# Side-chain substitutions in a nanobody directed at 8-oxo-dGTP diphosphatase

A phenylalanine on a β-strand lay at the centre of the modelled binding site on the target, an 8-oxo-dGTP diphosphatase from Spirochaetaceae. A lysine preceded it on the strand, and leucine, tyrosine and another phenylalanine formed a hydrophobic patch nearby. The binder was a 113-residue nanobody (VHH).

Target sequence: MPKSVAGIIKKDQKFLLGKRKPGGSIGGKWEFPGGKVESKESLEDALKREFLEELDVEIEVNKFIVMKDFSTNGHKFKLYAFYIDLKSDNIKYNEHDKFDYFTIDEIKKLGDNFADSDKLLLEHL

Starting nanobody sequence: QVQLQESGGGLVQPGGSLRLSCAASGTILALNTTGWYRQAPGKERELVASINIDGQTVYAESVEGRFTISRDNVKNTLYLQMNSLKPEDTAMYYCRDYDTNSWGQGTQVTVSS

Predicted structure:
């Protein structure tokens, strides 16, 4: 079963989301940054790698929050969410158009503009 | 404050087993999200296993299928059952409670023939 990781950054009562650049099936949607776990890669290493690749930032992985099974159109994967901290405020936009902090209510108002698999995480935050 | 005390470490031959315990004491609570970490000499501390409030578990790839994390909230104790031990598992093992960001002082596991 394929695995994916999501990094949850909480500041006060808000959570960091990134808006994906246009194109592809999830282009233009807001998401918790993360990605697919590679072969023989730990969940923590996958998070660190994805944040370096997408935001050019080092992170500290803190708390395992939850695992959720996600299935759509024949694609199945396990989504693992962790609270993490950024080690720097200097982030790059390698795969996202913008980053911003949202409350849970603001995330819910995004509706179809928020990644479907990440919706499963909200009740655990 | 919560205090965590690990026990159950020791010297064991490759292929052997150990069961680590982490007893929590102090102010209140069930153990919610907790985990085991290890640190070998010259290496960074790494997550070995974690169990969340709902009882879901995650494991380092190197220990999956060999180690089992569990918890007993009547005794407020976290466990790590370690089977099929390898020399690469030699490390100081620490428990952590995420809600209080508390760490134990560690218990040494040494796997040597």
């Amino acid at each position: 079963m394929p695995k994916s990781v999501a990094g949850i950054i909480k500041k006060d009562q808000k959570f960091l989301l990134g808006k994906r650049k246009p194109g592809g099936s999830i282009g233009g949607k807001w998401e918790f940054p993360g990605g697919k776990v590679e072969s023989k890669e730990s969940l923590e290493d996958a998070l660190k790698r994805e944040f370096l690749e997408e935001l050019d930032v080092e992170i500290e992985v803190n708390k395992f929050i939850v695992m959720k099974d996600f299935s759509t159109n024949g694609h199945k994967f396990k989504l693992y969410a962790f609270y993490i901290d950024l080690k720097s405020d200097n982030i790059k936009y390698n795969e996202h158009d913008k980053f911003d902090y949202f409350t849970i209510d603001e995330i819910k108002k995004l509706g179809d503009n928020f990644a479907d698999s990440d919706k499963l995480l909200l009740e655990h935050l | 404050q919560v205090q965590l005390q690990e026990s159950g470490g020791g010297l064991v031959q490759p292929g052997g087993s150990l069961r680590l315990s982490c007893a929590a004491s102090g102010t209140i609570l069930a153990l919610n999200t907790t985990g085991w970490y290890r640190q070998a000499p010259g290496k960074e501390r790494e997550l070995v296993a974690s169990i969340n409030i709902d009882g879901q578990t995650v494991y380092a790839e190197s220990v999956e299928g060999r180690f089992t994390i569990s918890r007993d909230n009547v005794k407020n104790t976290l466990y790590l059952q370690m089977n099929s031990l390898k020399p690469e598992d030699t490390a100081m093992y620490y428990c952590r409670d995420y809600d209080t960001n508390s760490w134990g002082q560690g218990t040494q596991v040494t796997v040597s023939s």

All structures and outcomes were computed from predictions of the binding interface, and none was measured. Residues were numbered sequentially along each chain, without an antibody numbering scheme.

In the starting model, the binder's CDR2 residues Asn52, Gln56 and Val58 surrounded target Phe64, while Thr33 in CDR1 and Tyr98 and Asp99 in CDR3 met target Lys63. Each round applied substitutions to the current lead, the best design up to that point.

## 1. R96W

With R96W in place, predicted binding fell sharply. Arg96 in the binder's CDR3 had only grazed target Asn62, yet the tryptophan variant could not be placed reliably on the target. So slight a contact did not explain the loss, and the substitution was discarded.

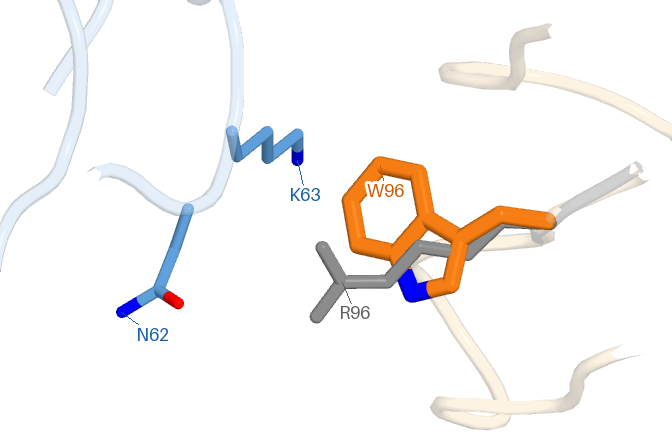
R96W overlaid on the earlier pose, with the old side chain in gray, the new one in orange and target Asn62 and Lys63 in blue. Here and below, any dashes link polar atoms that lie close in one sampled model; the description keeps to bonds found in a majority of the models.

## 2. N52K

Modelled binding to the target, given N52K, dropped steeply. Binder Asn52 had rested against target Phe64 and hydrogen-bonded to the backbone of Ile65, whereas the variant had no dependable binding mode. A long, charged lysine probably could not reproduce the close approach of a short amide to the strand. Asn52 was retained.

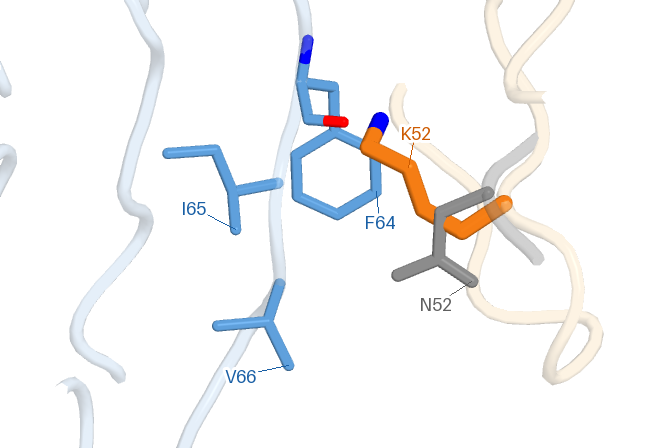
N52K overlaid on the earlier pose, with target Phe64, Ile65 and Val66.

## 3. T33I

With T33I applied, binding was predicted to be greatly reduced. Binder Thr33 had lain against target Lys63, and with isoleucine the arrangement of the complex became uncertain. Isoleucine kept the β-branch but added bulk and removed the hydroxyl, either of which may have mattered. Thr33 stayed.

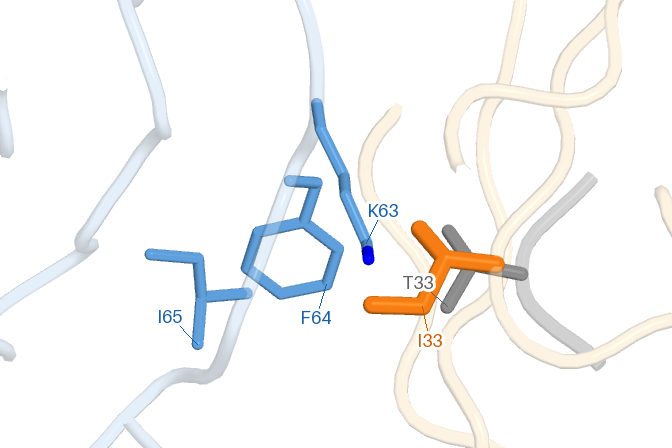
T33I with target Lys63, Phe64 and Ile65.

## 4. T33V, V58I and Y98F

With T33V, V58I and Y98F in place, computed binding fell. Binder Val33 lost the threonine's contact with target Lys63. Ile58 kept the valine's contacts with target Leu43, Phe64 and Tyr80 and added Phe82, while Phe98, like the tyrosine, touched target Asn62 and Lys63.

A salt bridge also appeared between binder Arg96 and target Glu60. This round alone could not assign the loss to one substitution, and the starting design remained the current lead.

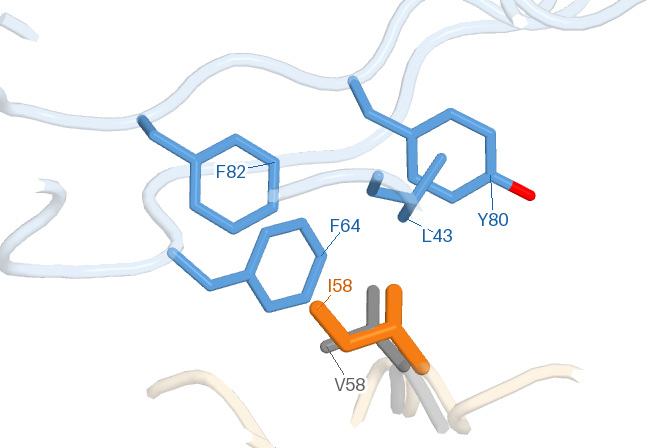
V58I with target Leu43, Phe64, Tyr80 and Phe82.

## 5. Q56T

Given Q56T, predicted binding dropped sharply. Binder Gln56 had contacted target Phe64 and Met67 and hydrogen-bonded to the Met67 backbone. The variant found no convincing placement, perhaps because threonine, although polar, was too short to reach that backbone. Gln56 was kept.

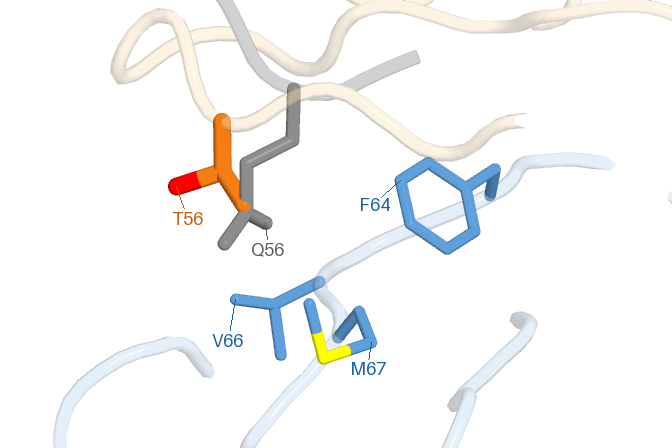
Q56T with target Phe64, Val66 and Met67.

## 6. T33D, S50I and V58Y

With T33D, S50I and V58Y applied, modelled binding was much reduced. Binder Asp33 added a salt bridge to target Lys63, and Ile50 in CDR2 met target Phe64 and Phe82, where serine had only brushed Phe64. Binder Tyr37 gained a hydrogen bond to target Glu44, as did binder Glu61 to the backbone of target Lys40.

However, Tyr58 touched only target Leu43 and Tyr80, and both it and binder Gln56 lost contact with Phe64. Disturbed packing around that central ring may have outweighed the gains. The set was rejected.

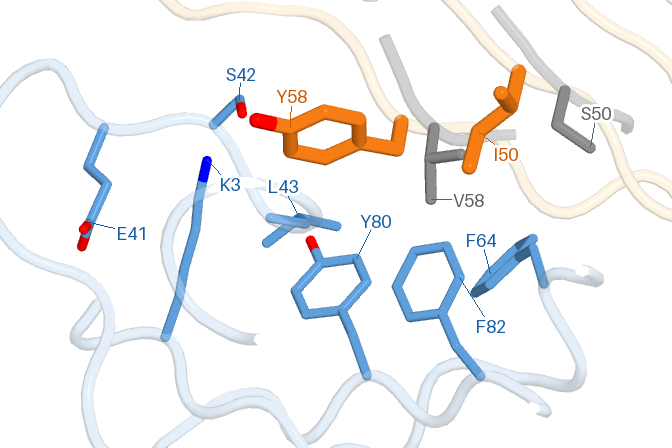
V58Y and S50I with target residues including Leu43, Phe64, Tyr80 and Phe82.

## 7. S50D, T57S and V58A

With S50D, T57S and V58A in place, predicted binding fell steeply, and no reliable complex emerged. In CDR2, Ser50 and Thr57 had skimmed target Phe64, while Val58 had covered Leu43, Phe64 and Tyr80. Shrinking the valine or placing a charge beside the aromatic ring could each have been costly, but their effects were not separated. None was kept.

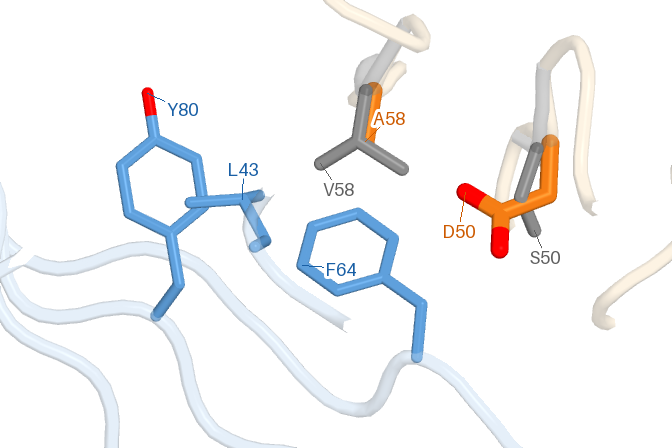
V58A and S50D overlaid on the earlier pose, with target Leu43, Phe64 and Tyr80.

## 8. Y98F

Computed binding of the nanobody, given Y98F, rose. Binder Tyr98 had contacted target Asn62 and Lys63, and Phe98 retained the Lys63 contact. No new contact at this position explained the gain, although removing a hydroxyl with no evident partner may have lowered the cost of burying the ring. The variant became the current lead.

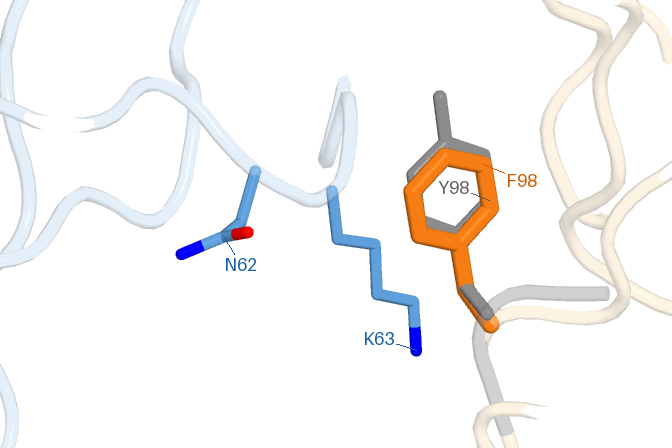
Y98F with target Asn62 and Lys63.

## 9. D54R

With D54R applied, binding was expected to be greatly reduced. Asp54 in CDR2 had made only glancing contact with target Val66 and His124, and the arginine variant could not be positioned with confidence. The reversed charge or the long, flexible chain may have suited this spot poorly. The current lead kept Asp54.

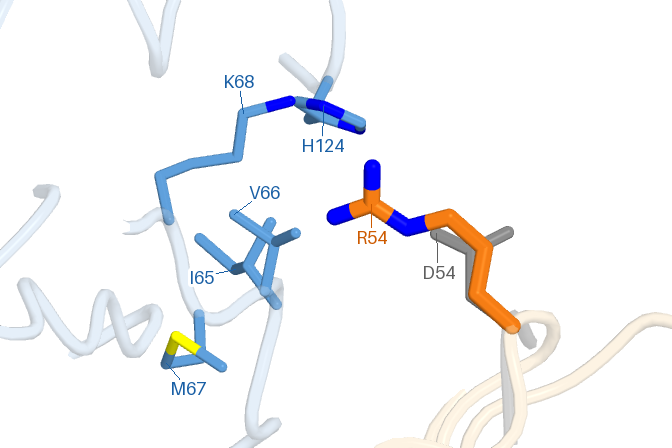
D54R overlaid on the earlier pose, with target residues including Val66, Lys68 and His124.

## 10. Q56L

With Q56L in place, modelled binding fell sharply, and the variant was discarded without a well-defined pose. Leucine could not supply the hydrogen bond from binder Gln56 to the backbone of target Met67. Together with Q56T, this suggested that the position needed both the reach and the amide of glutamine.

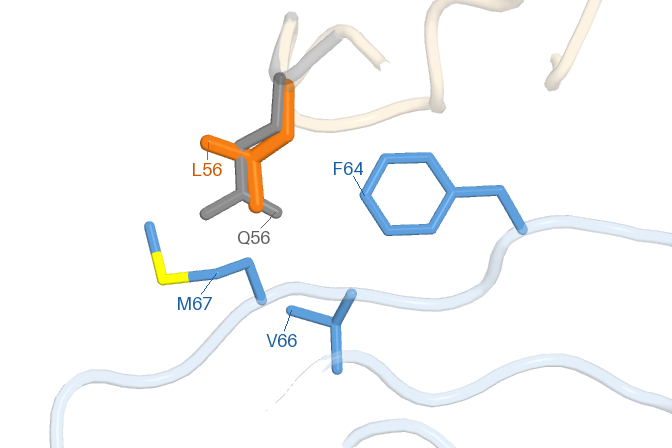
Q56L overlaid on the earlier pose, with target Phe64, Val66 and Met67.

## 11. N52L, T57Y and V58W

Given N52L, T57Y and V58W, predicted binding dropped far below that of the current lead, which was retained. The variant had no trustworthy placement. Leucine removed the binder amide that bonded to target Ile65, and large rings replaced Thr57, at the fringe of the interface, and Val58, which in the current lead met target Leu43, Phe64, Tyr80 and Phe82. Crowding and the lost hydrogen bond were both plausible causes.

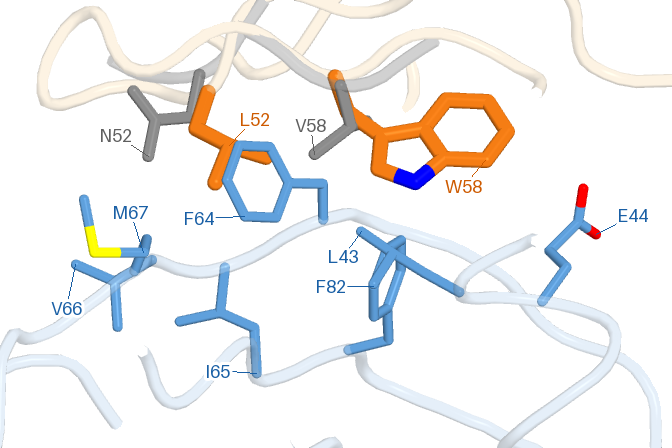
V58W and N52L overlaid on the earlier pose, with target residues including Leu43, Phe64, Ile65 and Phe82.

## 12. V58I

With V58I applied, computed binding was enhanced. Binder Ile58 touched the same target residues as valine, namely Leu43, Phe64, Tyr80 and Phe82, and its extra carbon probably filled the patch more snugly. V58I joined Y98F in the current lead.

This design differed from the round 4 variant only in having Thr33 instead of valine, which identified T33V as the liability in that combination.

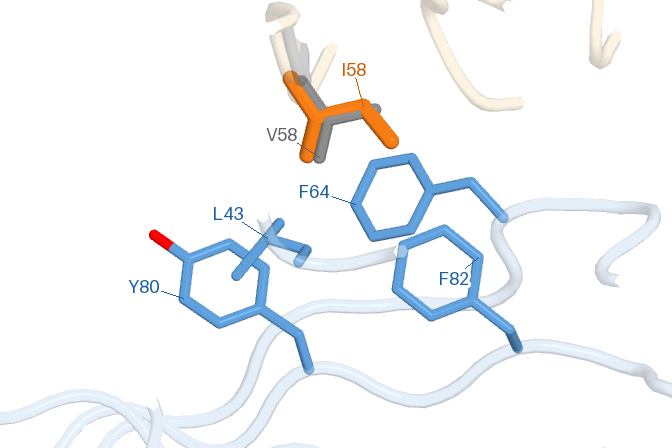
V58I with target Leu43, Phe64, Tyr80 and Phe82.

## 13. S50L, D54Y and F98Q

With S50L, D54Y and F98Q in place, predicted binding rose. Binder Leu50, like serine, hardly reached target Phe64. Tyr54 lay against target Val66 and His124, which aspartate had only grazed, and hydrogen-bonded to the histidine. Phe98 had touched target Asn62 and Lys63 in the current lead, whereas Gln98 kept Lys63 and hydrogen-bonded to the Phe64 backbone.

Elsewhere, binder Thr33 gained packing and a backbone hydrogen bond with target Phe64, Asp99 settled against target Lys63, and Glu61 lost contact with target Lys40. Better pairing with the strand and wider coverage near His124 may both have helped, though no single substitution could be credited. All three were carried forward.

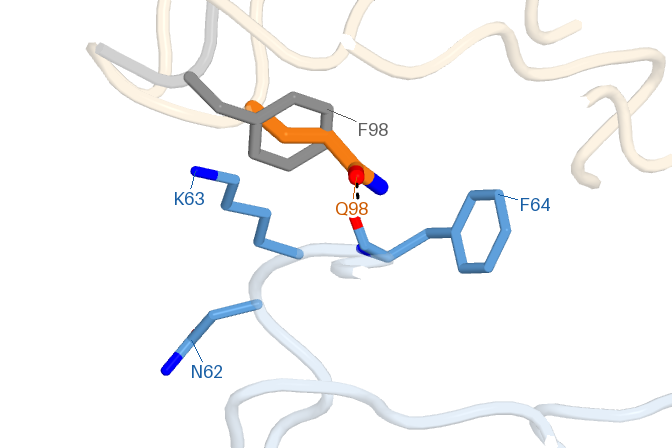
F98Q with target Asn62, Lys63 and Phe64.

## 14. D99W

Modelled binding, given D99W, dropped steeply. Binder Trp99 still touched target Lys63 but could not form the aspartate's salt bridge, and Thr33 lost its contact with the same lysine. A new hydrogen bond from Gln98 to the backbone of target Asn62 apparently did not make up for these losses. Asp99 was retained.

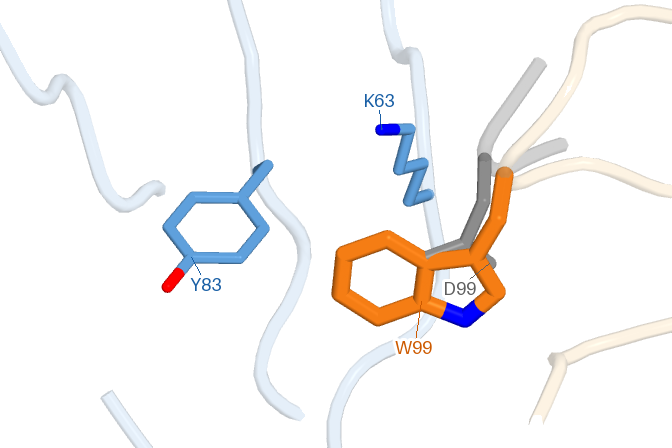
D99W with target Lys63 and Tyr83.

## 15. Y54N, R96H and Q98Y

With Y54N, R96H and Q98Y applied, predicted binding was much reduced. Binder Asn54 scarcely reached target Val66 and His124 and lacked the tyrosine's hydrogen bond, while His96 lost the arginine's faint contact with target Asn62. Tyr98 touched target Asn62 and Lys63 but made no bond to the Phe64 backbone.

Binder Thr33 also disengaged from Phe64 and Asp99 lost its packing against Lys63, although Glu61 regained target Lys40. The contacts gained in round 13 were thus undone, and the set was rejected.

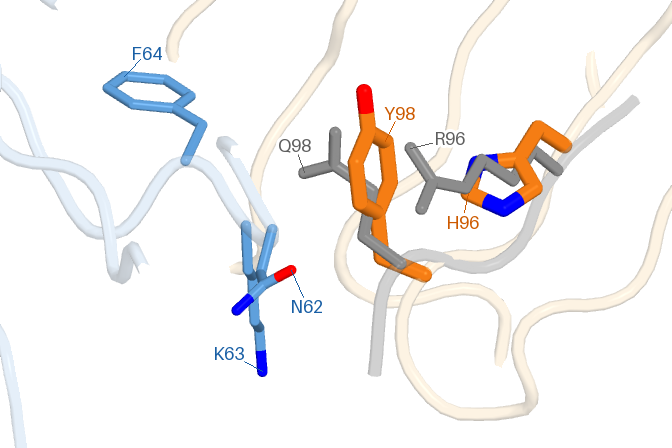
Q98Y and R96H with target Asn62, Lys63 and Phe64.

## 16. Q98Y

With Q98Y alone in place, computed binding fell sharply. Binder Tyr98 again traded the hydrogen bond to the target Phe64 backbone for contact with Asn62, and the same losses recurred at Thr33 and Asp99. This substitution was therefore sufficient to disrupt those contacts, suggesting that the slimmer glutamine let its neighbours approach the strand. Gln98 stayed.

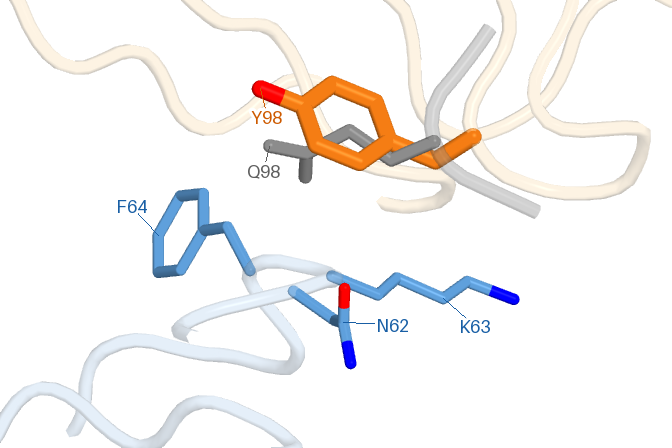
Q98Y with target Asn62, Lys63 and Phe64.

## 17. D99E

Given D99E, predicted binding dropped. Binder Glu99 preserved both the packing and the salt bridge with target Lys63, so the contacts did not explain the decline. The longer side chain may have paid more in flexibility or strain to make the same ion pair. The current lead was unchanged.

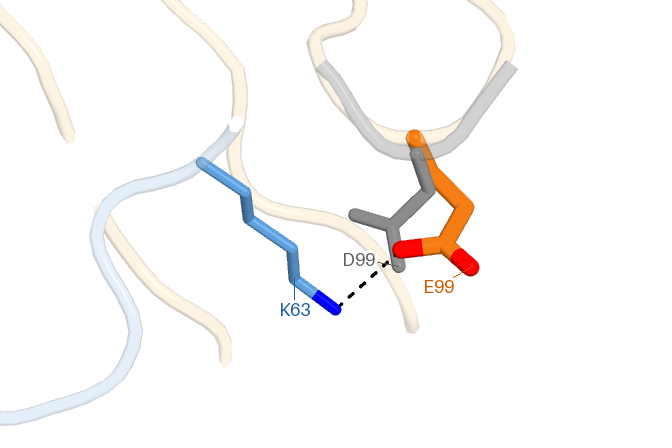
D99E with target Lys63.

## The resulting design and the preferences of the site

The best design was that of round 13, which carried S50L, D54Y, V58I and Y98Q relative to the start. Its predicted binding was far better than that of the starting nanobody, and its interface was modelled with confidence.

Final nanobody sequence: QVQLQESGGGLVQPGGSLRLSCAASGTILALNTTGWYRQAPGKERELVALINIYGQTIYAESVEGRFTISRDNVKNTLYLQMNSLKPEDTAMYYCRDQDTNSWGQGTQVTVSS

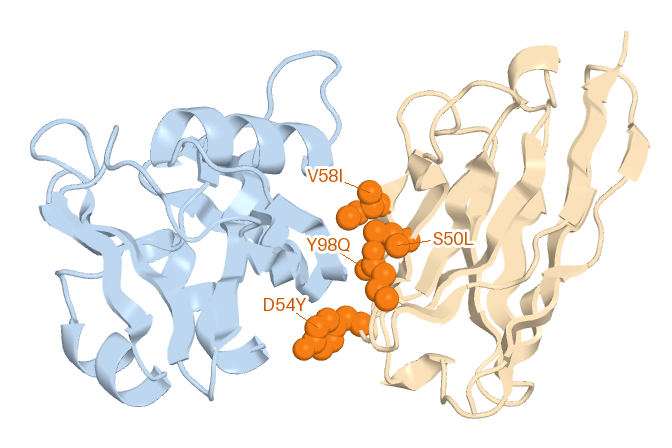
The whole final complex, with the target in pale blue, the binder in pale orange and the side chains that differ from the start as orange spheres.

The predictions favored a binder that surrounded target Phe64 and offered polar side chains to the backbone of its strand. Binder Thr33 and Gln98 bonded to that backbone at Phe64, Asn52 at Ile65 and Gln56 at Met67.

Around this core, the models preferred a medium-sized aliphatic residue, isoleucine, at binder position 58 for the target's Leu43, Phe64, Tyr80 and Phe82, and a short acid, aspartate, at 99 for target Lys63. Tyrosine at 54 engaged target Val66 and His124, although its benefit was never isolated, and Leu50 had no demonstrated role.

The predictions argued against hydrophobic replacements at binder positions 33 and 56, a shortened side chain at 56, lysine at 52, arginine at 54, tyrosine at 98 and tryptophan at 96 or 99. Alanine and large aromatics at 58 fared poorly too, though only combinations were tested. Overall, the modelled site favored closely matched side-chain length and hydrogen-bonding ability over added bulk alone.